Q: The target is FAD assembly factor SdhE from Ketobacter alkanivorans: MSNQNLSQEEHVRRLRWQCRRGIKEVEVLLLPFFEERYPELSADDKLLFEKLLDQHDVEMFEWFTHRSRPEQPDLAHIVAMVLNRVGT

The starting antibody Fv, numbered sequentially along each chain, is: VH: EVQLVESGPSLVKPSQTLSLTCSVTGDSVKYVIWNWIRKFPGNKLEFMGYIMSRGSLFYKPSLKSRISITRDTSKNQYFLQLNSVTAEDTATYYCARIEFGRGNRGILSEYWGQGTSVTVSS VL: DIQMTQTTSSLSASLGDGITISCRASQDVDDKLNWYQQKPDGTVKLLIYYASNLASGVPSRFSGSGSGTDYSLTISNLEQEDIATYFCQQRDSTPYTFGGGTKLEIK

Predicted complex (target, then binder):
């Protein structure tokens, strides 16, 4: 297996691990989106998803439950994509 | 330093409403969950529900018809109301603050109050 | 609701000893298991989160292990300050649930 393939597999495993969250309601949106949609995202949207994974659980809970919205437009974009996987 | 103190009546009559206050001193961190927990005689702990800083709520389903958790952010206080109490609600009541970290599934801090003992008796 | 079982309700041990406290869940909780210490004065402190991560400010003589349905808290080099009741809690599925507690005494 090439070094490039191994590095990509390690990156995917790290991201999958980062989808596990302290608030179950956040995790149940992130992990299925990662498994089902992330592989087909554009390179730019993949970077936005990785930026989303670096946010606080409490903030994402409030975004995903429509109690607030992200101030940064790029975060608002990827949050909308995560929510649109299930129509919420 | 963060300190949580529960306060309220130590004796409540059956069918009345139990009202408790959690007073918080120290910092006011935005990315936290405020929990209410009670400990029954015999050492059984029960999670009752939480409120987040912007008002998002969860109530344990078995309590949902009787419980209310609210906040007054200007006073840094969090409130529990439990309606229609019975002797089975006799317990020590705690509030707790859980702060979550960025990125990884980490808990940065968790602070509990000392607890306040409540007896429901006629 | 997920039941959490701590079959040992009390333990007695000597200073300097090691002990292990067990916790079993009625279903897999995906390592979302916390350990708490309640001192006799009523003070409660998080020791371990996510099965094995040491909480901030907790001495390294405390450790957690396990997966799936079976979890353990180990305390090595017991000190007088370790006199307390220890509780596990699952945070995988609401409502979050606690074990019945294990009281530790130092003889």
């Amino acid at each position: 297996m090439s070094n490039q393939n191994l590095s990509q597999e390690e990156h995917v495993r790290r991201l999958r691990w980062q989808c596990r969250r302290g608030i179950k309601e956040v995790e149940v949106l992130l992990l299925p989106f990662f498994e089902e949609r992330y592989p087909e995202l554009s390179a730019d949207d993949k970077l936005l998803f990785e930026k989303l994974l670096d946010q606080h659980d409490v903030e994402m809970f409030e975004w995903f439950t429509h109690r607030s919205r992200p101030e940064q437009p790029d975060l608002a974009h990827i949050v909308a994509m995560v929510l649109n996987r299930v129509g919420t | 330093e963060v300190q949580l103190v529960e306060s309220g009546p130590s004796l409540v009559k059956p069918s009345q409403t139990l009202s408790l206050t959690c007073s918080v001193t120290g910092d006011s961190v935005k990315y936290v969950i405020w929990n209410w927990i009670r400990k029954f005689p015999g050492n059984k702990l029960e999670f009752m529900g939480y409120i987040m800083s912007r008002g998002s709520l969860f109530y344990k389903p078995s309590l949902k018809s009787r419980i209310s958790i609210t906040r007054d952010t200007s006073k840094n206080q969090y409130f529990l109301q439990l309606n229609s109490v019975t002797a089975e609600d006799t317990a020590t009541y705690y509030c707790a603050r859980i702060e979550f970290g960025r990125g990884n599934r980490g808990i940065l801090s968790e602070y509990w109050g000392q607890g306040t003992s409540v007896t429901v008796s006629s | 609701d997920i039941q959490m079982t701590q079959t040992t309700s009390s333990l007695s041990a000597s200073l300097g000893d090691g002990i292990t406290i067990s916790c079993r869940a009625s279903q897999d909780v995906d390592d979302k298991l916390n350990w708490y210490q309640q001192k006799p004065d009523g003070t409660v402190k998080l020791l371990i989160y996510y099965a094995s991560n040491l909480a901030s400010g907790v001495p390294s003589r405390f450790s957690g292990s396990g997966s799936g349905t079976d979890y353990s808290l180990t305390i090595s080099n017991l000190e007088q300050e370790d006199i307390a009741t220890y509780f596990c809690q699952q945070r995988d599925s609401t409502p979050y649930t606690f074990g019945g507690g294990t009281k530790l005494e130092i003889k």

A: All structures and outcomes here come from a prediction model rather than measurement, and real binding may differ.

Q: What does heavy-chain Y50K+N104I with light-chain D92E do?

A: It underperforms badly in silico, so the starting design remains the current lead. Originally, heavy-chain N104 rests against target W17, heavy-chain Y50 grazes target E25 and F61, and light-chain D92 forms a salt bridge with target K24. The mutant cannot be placed reliably on the target, and no single edit can be blamed.

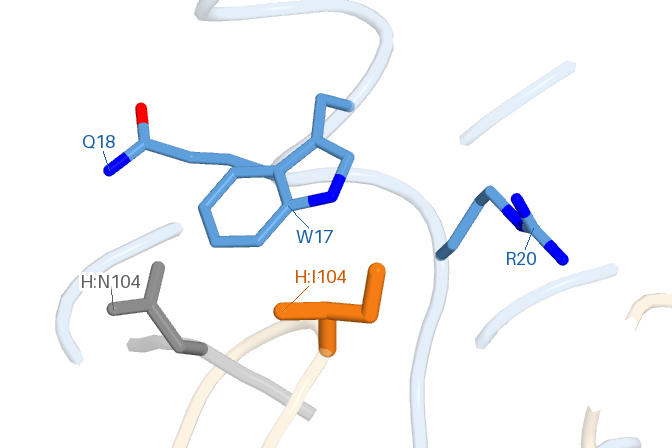
Heavy-chain N104I, overlaid on the earlier pose, with the old side chain gray, the new one orange and target W17, Q18 and R20 blue. These views use one predicted model apiece and draw its polar contacts as dashes; the text counts only contacts that most of the models share.

Q: How about heavy-chain R54N?

A: It is computed to be strongly unfavorable. The CDR-H2 arginine lies against target E62 and pairs with its charge, whereas with asparagine no dependable pose emerges. The shorter, neutral side chain probably lacks the reach to engage this acidic part of the helix.

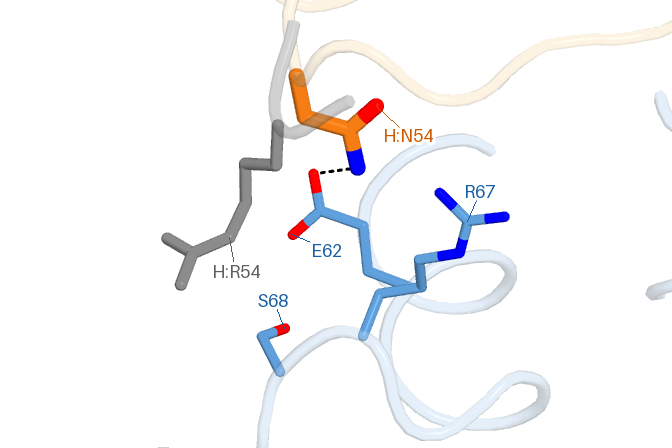
Heavy-chain R54N beside target E62, R67 and S68.

Q: And light-chain D92V?

A: That mutant underperforms in silico. Valine cannot form the salt bridge that this CDR-L3 aspartate makes with target K24, and the antibody's placement becomes uncertain. A nonpolar group may be a poor neighbor for the lysine's charged tip.

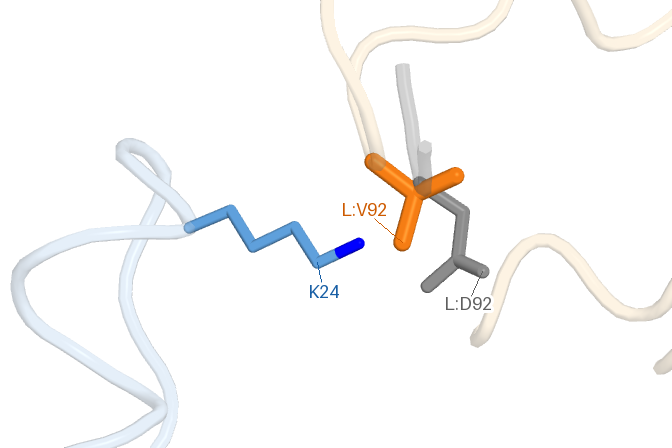
Light-chain D92V beside target K24.

Q: What happens with heavy-chain S56Q and light-chain D30Q?

A: The computed result is about level, so neither is kept. In CDR-H2, glutamine retains serine's contact with target F61, reaches target R67 and hydrogen-bonds to target T65. In CDR-L1, removing the aspartate gives up a salt bridge with target R20 but also relieves a like-charge approach to target E27. The gains and losses may cancel.

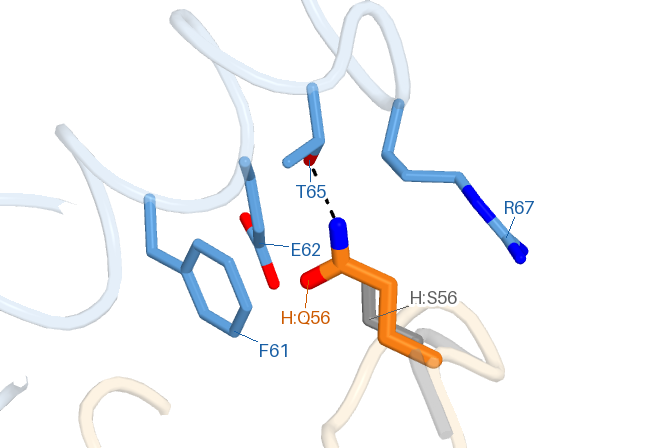
Heavy-chain S56Q among target F61, E62, T65 and R67.

Q: What about heavy-chain S53G+F100W with light-chain K32R?

A: This mutant outperforms the starting design in silico and becomes the current lead. In CDR-H3, phenylalanine only skims the surface, while the larger tryptophan settles against target G22, I23 and V58. Heavy-chain G53 gains a backbone hydrogen bond to target E62, although heavy-chain R54 loses its salt bridge there. Light-chain R32 preserves the charge pair with target E27, leans on target K24 and hydrogen-bonds to the backbone of target R21. Fuller packing and arginine's extra hydrogen-bond donors plausibly help, but their shares cannot be separated.

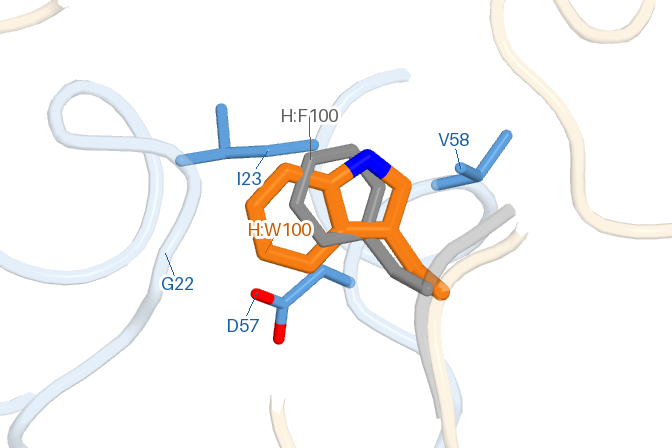
Heavy-chain F100W with target G22, I23, D57 and V58.

Q: How does heavy-chain G103H fare?

A: It is computed to be neutral and is not adopted. The CDR-H3 glycine hydrogen-bonds through its backbone to target R21 and Q55, whereas histidine only brushes the area. Neighboring heavy-chain R102 picks up a backbone bond to target R21, which may compensate.

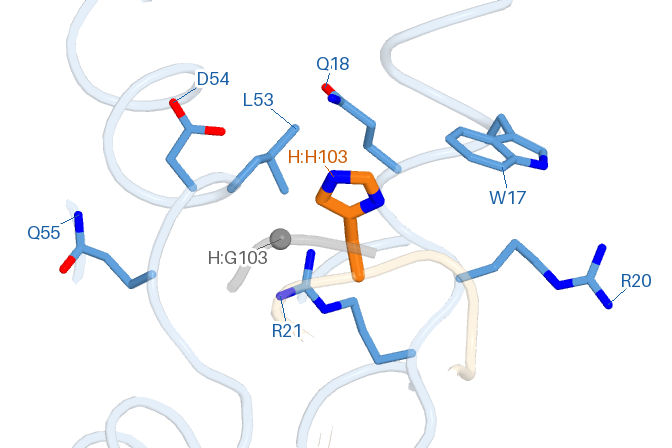
Heavy-chain G103H near target W17, Q18, R21, L53 and Q55.

Q: And heavy-chain M52Y with light-chain R32H?

A: The pair heavily underperforms the current lead in silico. Heavy-chain M52 normally sits against target V58 and F61, and light-chain R32 engages target R21, K24 and E27, but the mutant has no trustworthy pose. A rigid tyrosine may fit poorly where methionine can flex, or the short, mostly neutral histidine may fail to replace arginine.

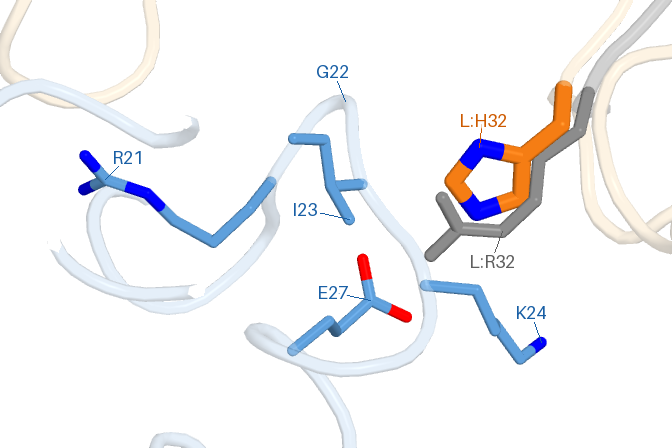
Light-chain R32H with target R21, G22, I23, K24 and E27.

Q: What does light-chain Y50T do?

A: It is computed to be strongly favorable, giving a new current lead. The CDR-L2 tyrosine hydrogen-bonds to target R20, while threonine makes no lasting contact with the target. Elsewhere, heavy-chain R102 trades its salt bridge with target D54 for hydrogen bonds to target R21, H56 and the D54 backbone, and heavy-chain G55 and G103 lose backbone bonds. Removing the bulky ring may let CDR-H3 seat better, though the contacts do not clearly explain so large a gain.

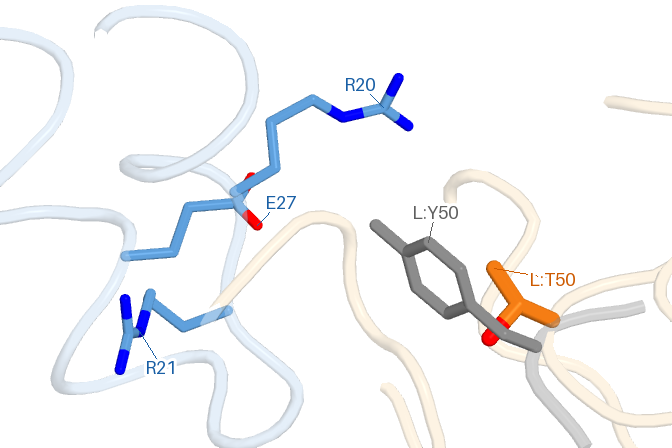
Light-chain Y50T near target R20, R21 and E27.

Q: How about heavy-chain Y50L+R105M?

A: In silico, it underperforms by a wide margin. Heavy-chain R105 in CDR-H3 lies along target R20 and R21 and forms a salt bridge with target E27. Methionine keeps the packing and the backbone bond to target R20, but loses the charge pair. At heavy-chain position 50, leucine gives up a faint contact with target F61. The lost charge is a plausible cause, although this mutant does not isolate it.

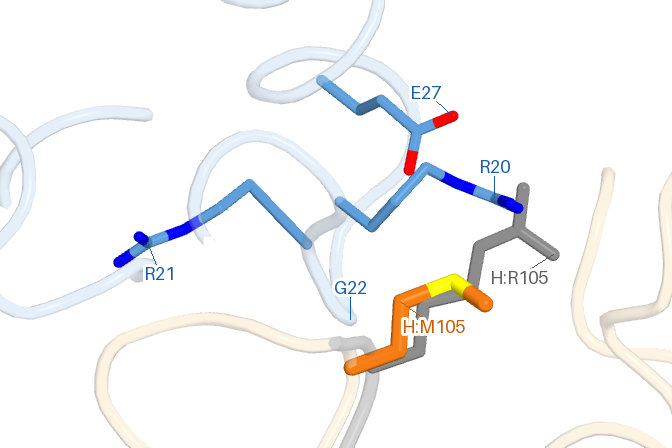
Heavy-chain R105M alongside target R20, R21, G22 and E27.

Q: What comes of heavy-chain V32L+R102D with light-chain D92L?

A: The combination is computed to be highly unfavorable, and no reliable complex is predicted. Heavy-chain R102 contacts target R21, D54 and H56, so an aspartate there could be repelled by target D54. Light-chain D92L again replaces the partner of target K24 with a nonpolar group. Heavy-chain V32 has only a glancing contact with target V58, but its edit could contribute too.

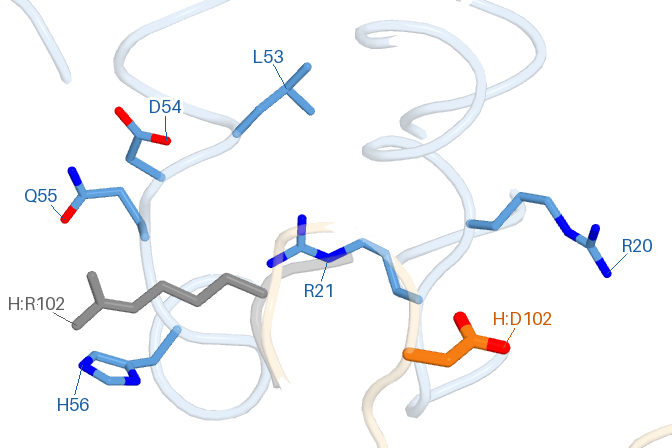
Heavy-chain R102D, overlaid on the earlier pose, near target R21, D54, Q55 and H56.

Q: And heavy-chain M52I+S56H+N104D?

A: It underperforms severely in silico. Isoleucine still meets target V58 and F61, but histidine rests on target F61 and abandons serine's hydrogen bonds to target E62. Aspartate swaps a backbone-to-backbone bond with target W17 for a side-chain one, and heavy-chain R54 loses its salt bridge with target E59. A weaker hold on these target glutamates may be part of the predicted cost.

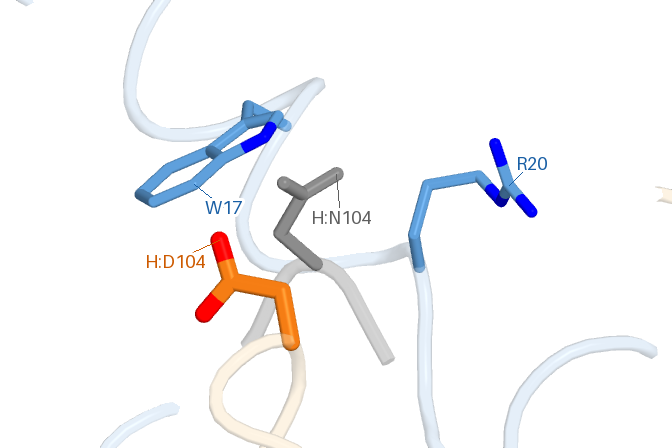
Heavy-chain N104D beside target W17 and R20.

Q: What about heavy-chain R102K+N104G?

A: This mutant outperforms the current lead in silico and takes its place. Lysine keeps the hydrogen bonds to target R21 and the D54 backbone, and lies against target H56 instead of hydrogen-bonding to it. Glycine gives up asparagine's packing against target W17 but retains the backbone bonds with target W17 and R20. Heavy-chain R54 also regains its salt bridge with target E62. Glycine may ease the loop's turn, though either edit could be responsible.

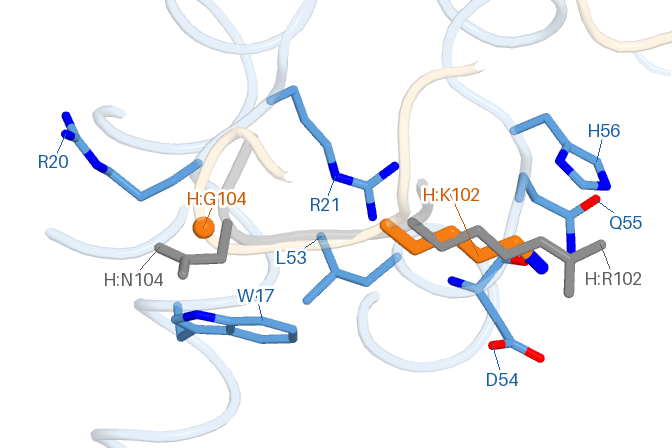
Heavy-chain R102K+N104G with target W17, R20, R21, D54 and H56.

Q: How does heavy-chain R105Y turn out?

A: It is computed to be very unfavorable. Tyrosine sits against target W17, losing arginine's contacts with target R20 and R21 and its salt bridge with target E27. CDR-H2 contacts with target F61 and E62 also disappear. This site seems to suit a long, positive side chain, despite the nearby like charge of target R20.

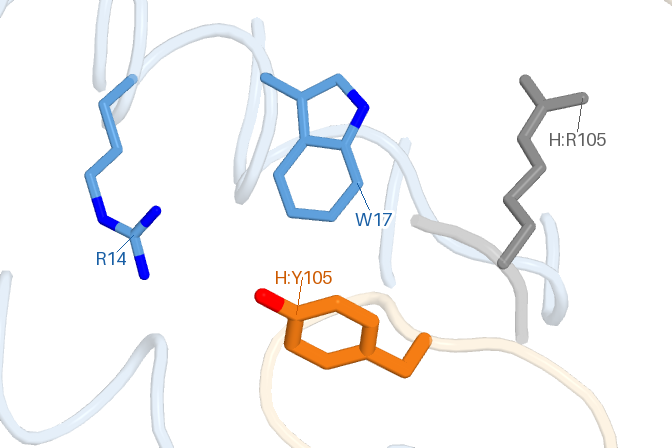
Heavy-chain R105Y near target R14 and W17, with the old binder overlaid on the new pose.

Q: And heavy-chain G104P?

A: The mutant underperforms sharply in silico. Proline touches target W17, but glycine's backbone bonds with target W17 and R20 are gone, as is the contact between heavy-chain I33 and target I23. Proline has no amide hydrogen and restricts backbone angles, so it probably prevents the loop from pairing with the target's backbone.

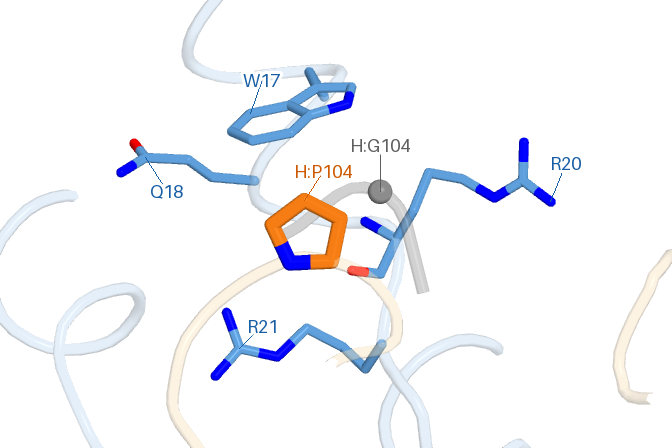
Heavy-chain G104P among target W17, Q18, R20 and R21.

Q: What does light-chain D92N+S93N do?

A: It makes little difference in silico, and the current lead stays. The salt bridge with target K24 is lost, and both asparagines merely graze that lysine, while heavy-chain K102 gains a salt bridge with target D54. Taken with the valine result, this suggests that polarity matters more than charge at light-chain position 92.

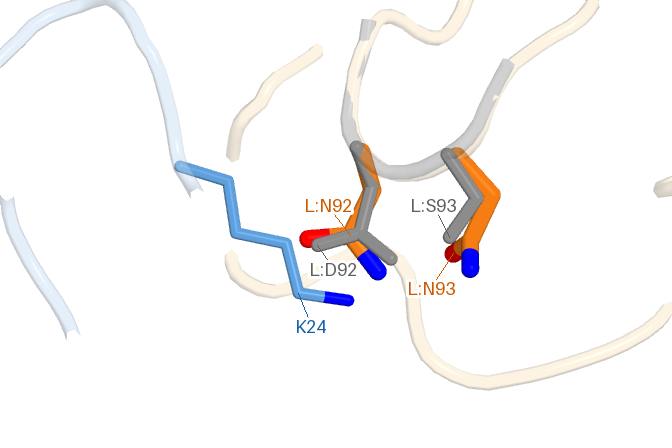
Light-chain D92N+S93N beside target K24.

Q: How about heavy-chain G55A+G104L?

A: Together they are computed to be strongly unfavorable. Alanine adds a backbone bond to target E62, and leucine presses against target W17, R20 and R21. However, the backbone bond with target W17 disappears, as does the one from heavy-chain K102 to target R21. Added bulk may shift the loops at a cost that extra packing cannot repay.

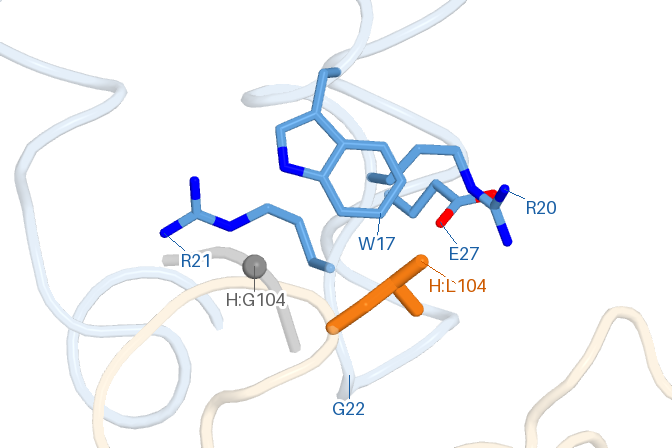
Heavy-chain G104L near target W17, R20 and R21, with the old binder overlaid on the new pose.

Q: What happens with heavy-chain G55D+R105L and light-chain R32G?

A: That mutant greatly underperforms in silico. The arginines that pair with target E27 are both removed. Leucine still lies along target R20 and R21 but lacks the backbone bond, and neither the new glycine nor the new aspartate holds a stable target contact. Leaving target E27 without these partners is a likely contributor.

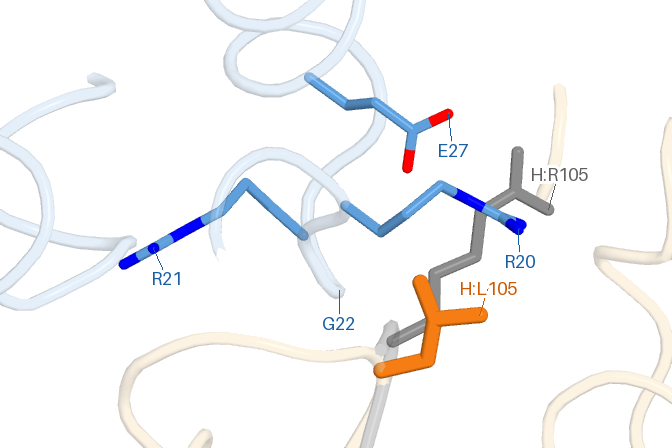
Heavy-chain R105L with target R20, R21, G22 and E27.

Q: And heavy-chain Y31F+S56R?

A: It roughly ties with the current lead in silico and is not carried forward. Phenylalanine in CDR-H1 covers target H56, V58 and E59 as tyrosine does, suggesting that the hydroxyl is dispensable. The new arginine forms a salt bridge with target E62 and a hydrogen bond to target T65, but comes close to positive target R67. Heavy-chain R54 also lets go of target E62, so the changes may offset one another.

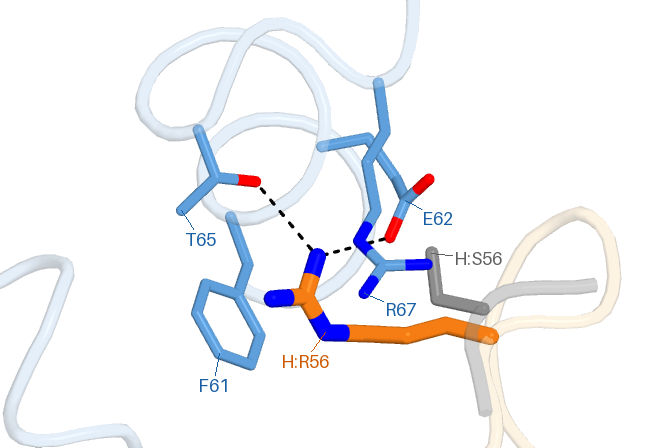
Heavy-chain S56R among target F61, E62, T65 and R67.

Q: Which design comes out best overall?

A: The one carrying heavy-chain S53G+F100W+R102K+N104G and light-chain K32R+Y50T. It far outperforms the starting design in silico, and its interface is predicted with confidence.

Its sequence is: VH: EVQLVESGPSLVKPSQTLSLTCSVTGDSVKYVIWNWIRKFPGNKLEFMGYIMGRGSLFYKPSLKSRISITRDTSKNQYFLQLNSVTAEDTATYYCARIEWGKGGRGILSEYWGQGTSVTVSS VL: DIQMTQTTSSLSASLGDGITISCRASQDVDDRLNWYQQKPDGTVKLLIYTASNLASGVPSRFSGSGSGTDYSLTISNLEQEDIATYFCQQRDSTPYTFGGGTKLEIK

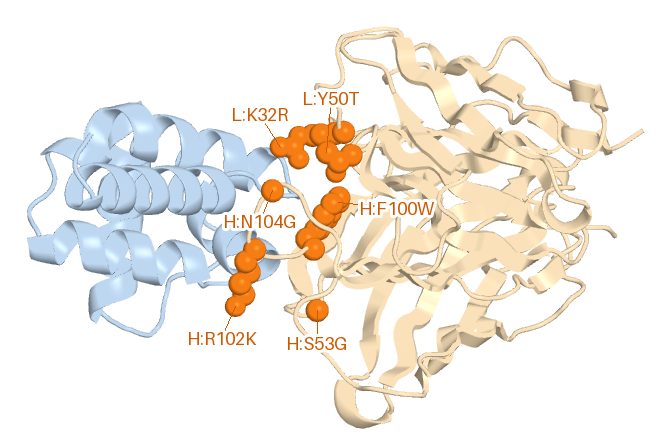
The whole final complex, with the target pale blue, the binder pale orange and side chains that differ from the start as orange spheres.

Q: What does this target want from a binder?

A: The predictions favor long, positive side chains facing its acidic residues: arginines at heavy-chain 105 and light-chain 32 for target E27, arginine at heavy-chain 54 for target E59 and E62, and lysine or arginine at heavy-chain 102 beside target D54. They also favor a CDR-H3 backbone that pairs with target W17 and R20, which glycine or asparagine at heavy-chain 104 allows.

In the preferred model, packing comes from an aromatic ring at heavy-chain 31 over target H56, V58 and E59, heavy-chain M52 on target V58 and F61, heavy-chain I33 on target I23, and heavy-chain W100 on target G22. The predictions also prefer a polar residue at light-chain 92 near target K24, and the smaller threonine over tyrosine at light-chain 50.

The clearest things to avoid, each computed to be unfavorable alone, are heavy-chain R54N, G104P and R105Y, and light-chain D92V. An acid at heavy-chain 102, bulky aliphatic residues at heavy-chain 104 and loss of the charge at light-chain 32 also look unfavorable, though only from mutants with several edits.